# Substitutions in a nanobody against dual specificity protein phosphatase 26

The target was the tyrosine-protein phosphatase domain of human dual specificity protein phosphatase 26.

Target sequence: NHADEVWPGLYLGDQDMANNRRELRRLGITHVLNASHSRWRGTPEAYEGLGIRYLGVEAHDSPAFDMSIHFQTAADFIHRALSQPGGKILVHCAVGVSRSATLVLAYLMLYHHLTLVEAIKKVKDHRGIIPNRGFLRQLLALDRRLRQ

Starting nanobody, numbered sequentially along its chain: EVQLVESGGGLVQPGGSLRLSCAASGFNFGIYVMSWVRQAPGKGLEWIGRISFIGITKYNPSLKSLVTISRDNSKNTLYLQMNSLRAEDTATYYCARTLLKLGEDGYYEFYFDYWGQGTTVTVSS

All structures and binding outcomes described here were computed, and none was measured in an experiment.

## Step 1: Gly30→Asp, Val33→Tyr, Phe53→Leu

Combining Gly30→Asp and Val33→Tyr in CDR1 with Phe53→Leu in CDR2 caused a large predicted loss against the starting design. Originally, Gly30 had grazed target Arg145, Val33 had rested on target Ile69, and Phe53 had nestled among target Ser68, Phe71, Ala141 and Leu142. The variant could not be placed reliably, and no single substitution could be blamed.

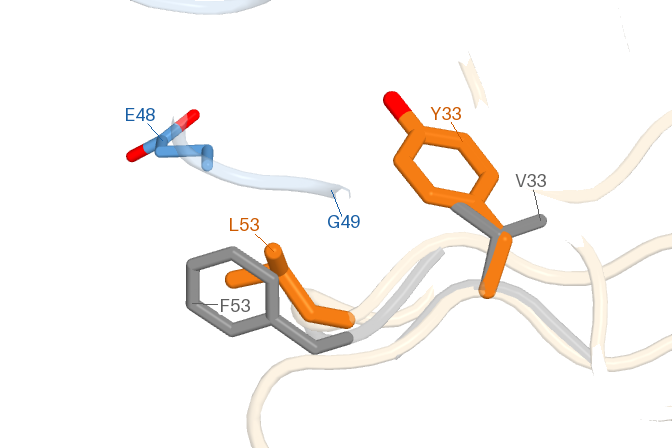
Phe53→Leu and Val33→Tyr, with the old binder overlaid on the new pose, old side chains gray, new ones orange, and target Glu48 and Gly49 blue. Only one of the repeated predictions is pictured each time, with dashes for its possible hydrogen bonds; some don't hold up in repeat predictions, and the text doesn't count them.

## Step 2: Ile31→Leu, Leu99→Lys, Leu102→Val

Ile31→Leu in CDR1, with Leu99→Lys and Leu102→Val in CDR3, also brought a large predicted loss. Ile31 had lain against target Leu142, Arg145 and Leu146, Leu99 against target Gln72, and Leu102 against target His37, Tyr54 and Gly56. Reshaping these greasy contacts while adding a charge may have spoiled the fit, though no dependable pose emerged.

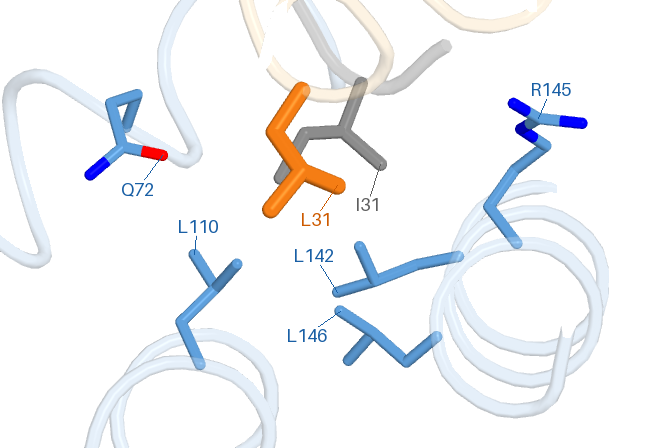
Ile31→Leu beside target Gln72, Leu110, Leu142, Arg145 and Leu146.

## Step 3: Ile31→Gln, Phe53→Leu

A large predicted loss followed Ile31→Gln and Phe53→Leu. Both original side chains had touched target Leu142, on a helix. The new pose was uncertain, but a polar amide and a smaller, nonaromatic side chain plausibly covered this hydrophobic patch less well.

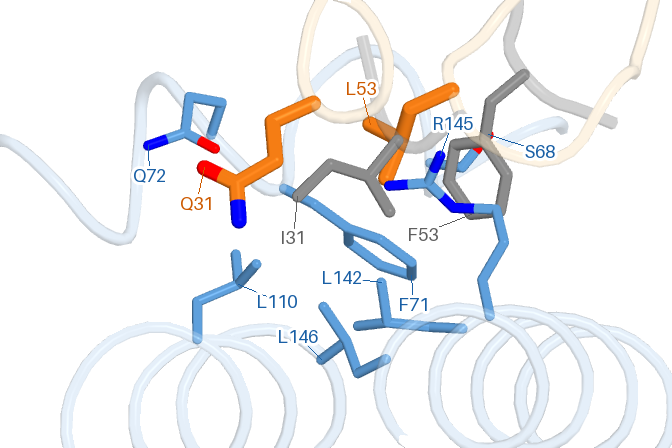
Phe53→Leu and Ile31→Gln near target Phe71, Leu142, Arg145 and Leu146.

## Step 4: Ile56→Thr, Lys58→Ala, Leu99→Ile

The CDR2 substitutions Ile56→Thr and Lys58→Ala, together with Leu99→Ile, gave a probable predicted loss and were dropped. Thr56 kept the contact with target Asp66 and added a hydrogen bond to it, while position 58 had no lasting contact in either form. Ile99 left target Gln72 and only brushed Thr73, and binder Asp105 gained a backbone hydrogen bond to target Arg41. The new bonds may not have offset the looser packing in this combination.

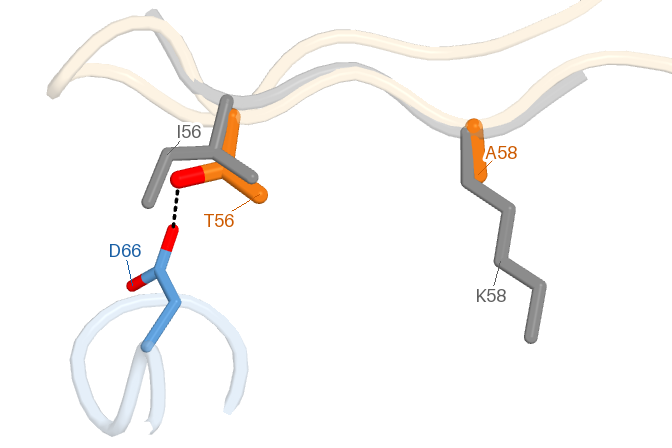
Ile56→Thr and Lys58→Ala with target Asp66.

## Step 5: Phe53→Asn, Ile56→His, Leu99→Ser

Phe53→Asn, Ile56→His and Leu99→Ser produced a large predicted loss, leaving the starting design as the current lead. Polar groups replaced hydrophobic side chains that had met the target around Phe71, Asp66 and Gln72, respectively. Lost nonpolar packing was a reasonable explanation, although there was no trustworthy pose to confirm it.

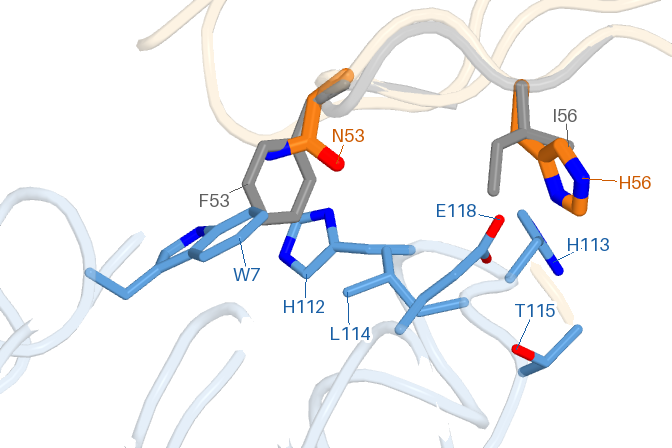
Phe53→Asn and Ile56→His, with the old binder overlaid on the new pose, near target Trp7, His112, His113 and Glu118.

## Step 6: Tyr32→Arg

Tyr32→Arg in CDR1 yielded a predicted gain, and the variant became the current lead. Arginine leaned on target Gln72 just as tyrosine had, so the contacts did not explain the improvement. Its flexibility or positive charge may have suited the surroundings, but no salt bridge appeared.

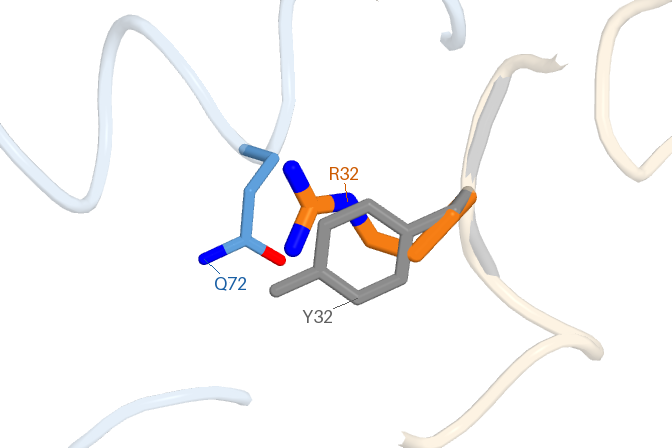
Tyr32→Arg beside target Gln72.

## Step 7: Leu99→Ile, Leu100→Gly

With Leu99→Ile and Leu100→Gly in CDR3 came a large predicted gain, and both were carried forward alongside Arg32. Ile99 touched target Gln72 and Thr73, as leucine had in the current lead. Gly100 gave up packing against target Ile69 and made a backbone hydrogen bond to Thr73, a bond also seen with leucine in the starting design.

Binder Phe110 now reached target Ile69, and binder Tyr108 switched its hydrogen bond from the backbone of target Glu58 to His70. Glycine, lacking a side chain, may have let the loop settle differently, but its effect was not separated from that of Ile99.

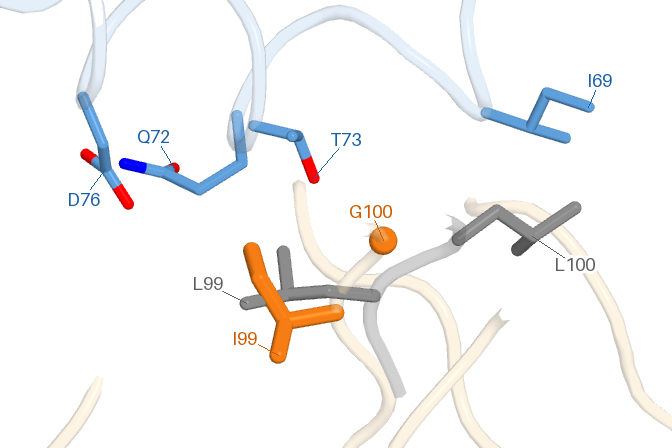
Leu99→Ile and Leu100→Gly with target Ile69, Gln72, Thr73 and Asp76.

## Step 8: Asn28→Gln, Phe53→Asn, Gly100→Gln

Introducing Asn28→Gln in CDR1 with Phe53→Asn and Gly100→Gln led to a large predicted loss. Asn28 had only skimmed target Arg145 and Leu146, whereas Phe53 had been well packed and Gly100 had bonded to target Thr73. Removing the ring or crowding CDR3 seemed the likelier causes, though the variant's placement was unreliable.

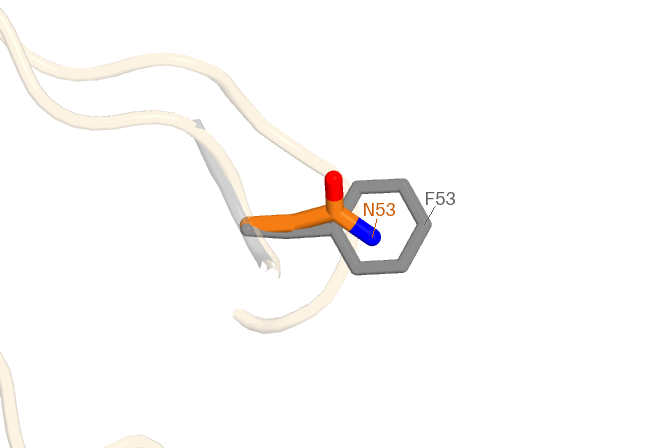
Phe53→Asn, with the old binder overlaid on the new pose and no target residue near enough to draw.

## Step 9: Ile54→Tyr, Lys58→Ala

In CDR2, Ile54→Tyr with Lys58→Ala amounted to a probable predicted loss, so the current lead stood. The tyrosine kept isoleucine's contact with target Gln138 but exchanged Asp66 for Ala141, and position 58 still had no steady partner. Target Arg145 gained a backbone hydrogen bond from binder Phe53 while losing its packing with binder Ile31 and framework Asn73, perhaps an unfavorable trade.

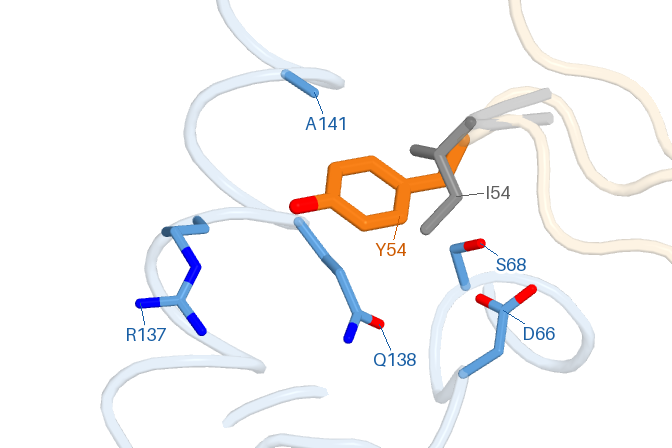
Ile54→Tyr among target Asp66, Ser68, Arg137, Gln138 and Ala141.

## Step 10: Gly30→Asp, Ile31→Ser, Arg32→Ser

Rewriting CDR1 with Gly30→Asp, Ile31→Ser and Arg32→Ser resulted in a large predicted loss. No convincing pose remained. Short, polar serines were probably unable to replace Ile31 against target Leu142, Arg145 and Leu146, or Arg32 against target Gln72. Aspartate may also have restricted the backbone at position 30.

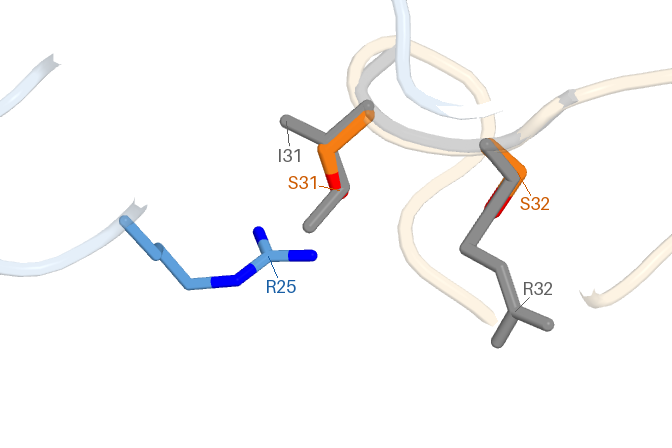
Ile31→Ser and Arg32→Ser, with the old binder overlaid on the new pose, near target Arg25.

## Step 11: Leu102→Ile

On its own, Leu102→Ile registered a predicted loss. The side chain moved from target Pro44 and Tyr54 to His37, Leu55 and Gly56. Meanwhile, binder Ile99 lost touch with target Gln72, and binder Phe110 with target Ile69. Isoleucine branches closer to the backbone than leucine, which may have shifted other parts of CDR3.

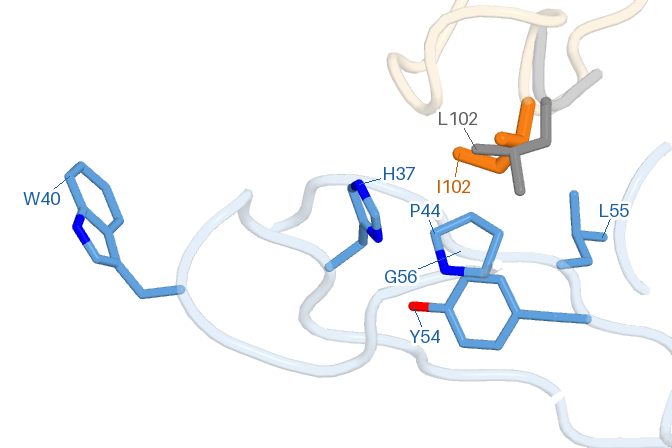
Leu102→Ile with target His37, Trp40, Pro44, Tyr54, Leu55 and Gly56.

## Step 12: Phe53→Trp

Phe53→Trp alone was enough for a large predicted loss. Phenylalanine had fitted among target Ser68, Phe71, Ala141, Leu142 and Arg145, whereas the tryptophan variant had no well-defined placement. The larger ring was presumably too bulky, suggesting that shape mattered here as well as aromatic character.

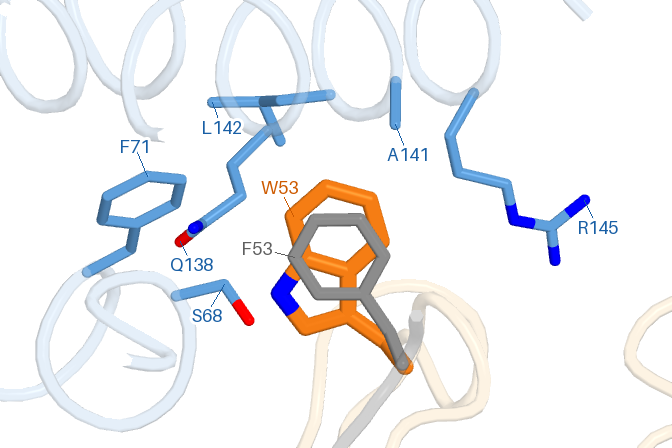
Phe53→Trp among target Ser68, Phe71, Gln138, Ala141, Leu142 and Arg145.

## Step 13: Ile54→Tyr, Lys58→Ala, Tyr108→Ala

Ile54→Tyr, Lys58→Ala and the CDR3 substitution Tyr108→Ala delivered a predicted gain, and all three entered the current lead. Binder Tyr54 lay along target Arg137, Gln138 and Ala141, while Ala58 made no stable contact. Removing the Tyr108 ring sacrificed contacts with target Val57, Glu58 and His70, and binder Leu102 parted from target Tyr54. In return, binder Ala108 and Gly106 formed backbone-to-backbone hydrogen bonds with target Gly56, on a strand.

Only Tyr108→Ala distinguished this variant from that of step 9, so it made the difference in this background. The smaller side chain probably let the loop approach the strand closely enough to pair with it.

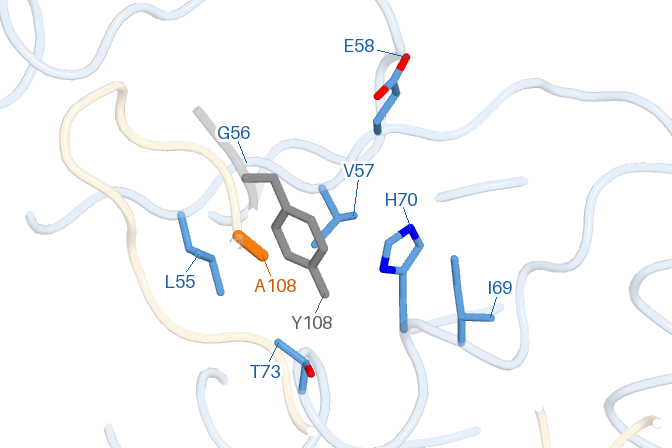
Tyr108→Ala near target Leu55, Gly56, Val57, Glu58 and His70.

## Step 14: Asp105→His

Asp105→His in CDR3 left predicted binding essentially unchanged and was not kept. A salt bridge to target Arg39 gave way to backbone hydrogen bonds from binder His105 and Gly106 to target Thr43. Target Arg145 also gained a backbone hydrogen bond from binder Phe53 and lost its packing with binder Asn73. These exchanges apparently balanced out.

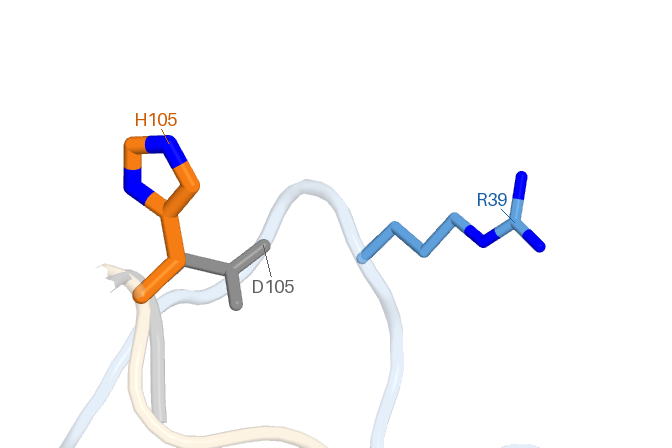
Asp105→His beside target Arg39.

## Step 15: Tyr54→Phe, Gly100→Leu, Leu102→Ile

Together, Tyr54→Phe, Gly100→Leu and Leu102→Ile incurred a large predicted loss. Phe54 retained tyrosine's partners, Leu100 kept the bond to target Thr73 while adding Ile69, and Ile102 extended from target Leu55 to Gly56 and Val57. Binder Tyr107 also gained a hydrogen bond to target Arg39.

However, binder Ile99 came away from target Gln72 and Thr73, and binder Gly106 no longer paired with target Gly56. Added bulk and altered branching may have displaced CDR3, echoing step 11.

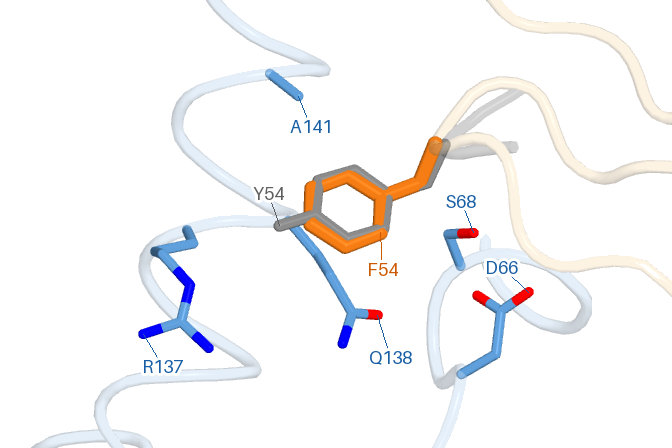
Tyr54→Phe among target Asp66, Ser68, Arg137, Gln138 and Ala141.

## The resulting design

The best design came from step 13 and represented a large predicted gain over the start, with a confidently modelled interface. It carried Tyr32→Arg, Ile54→Tyr, Lys58→Ala, Leu99→Ile, Leu100→Gly and Tyr108→Ala.

Final sequence: EVQLVESGGGLVQPGGSLRLSCAASGFNFGIRVMSWVRQAPGKGLEWIGRISFYGITAYNPSLKSLVTISRDNSKNTLYLQMNSLRAEDTATYYCARTIGKLGEDGYAEFYFDYWGQGTTVTVSS

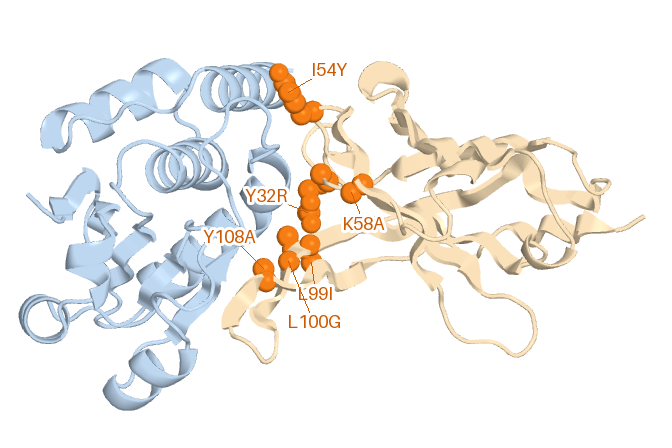
The final complex, with the target pale blue, the binder pale orange and side chains differing from the start as orange spheres.

## What the predictions favored

On the target's helical patch around Phe71, Leu142 and Leu146, the predictions favored closely fitting hydrophobic side chains, binder Phe53 and Ile31. Binder Arg32 was preferred to tyrosine beside target Gln72. Binder Ser52 and Ile56 met target Asp66, and binder Tyr54 was accommodated near target Gln138 without a demonstrated benefit of its own.

In CDR3, they favored small residues where the backbone approached the target: Gly100, introduced with Ile99, at target Thr73, and Ala108 and Gly106 at target Gly56. Binder Phe110 joined Val33 in covering target Ile69, while the Asp105 salt bridge appeared replaceable.

The predictions argued directly against tryptophan at binder position 53 and isoleucine at 102. Less directly, from combined substitutions, they discouraged smaller or polar residues at 53, polar residues at 31, and bulky side chains at 100.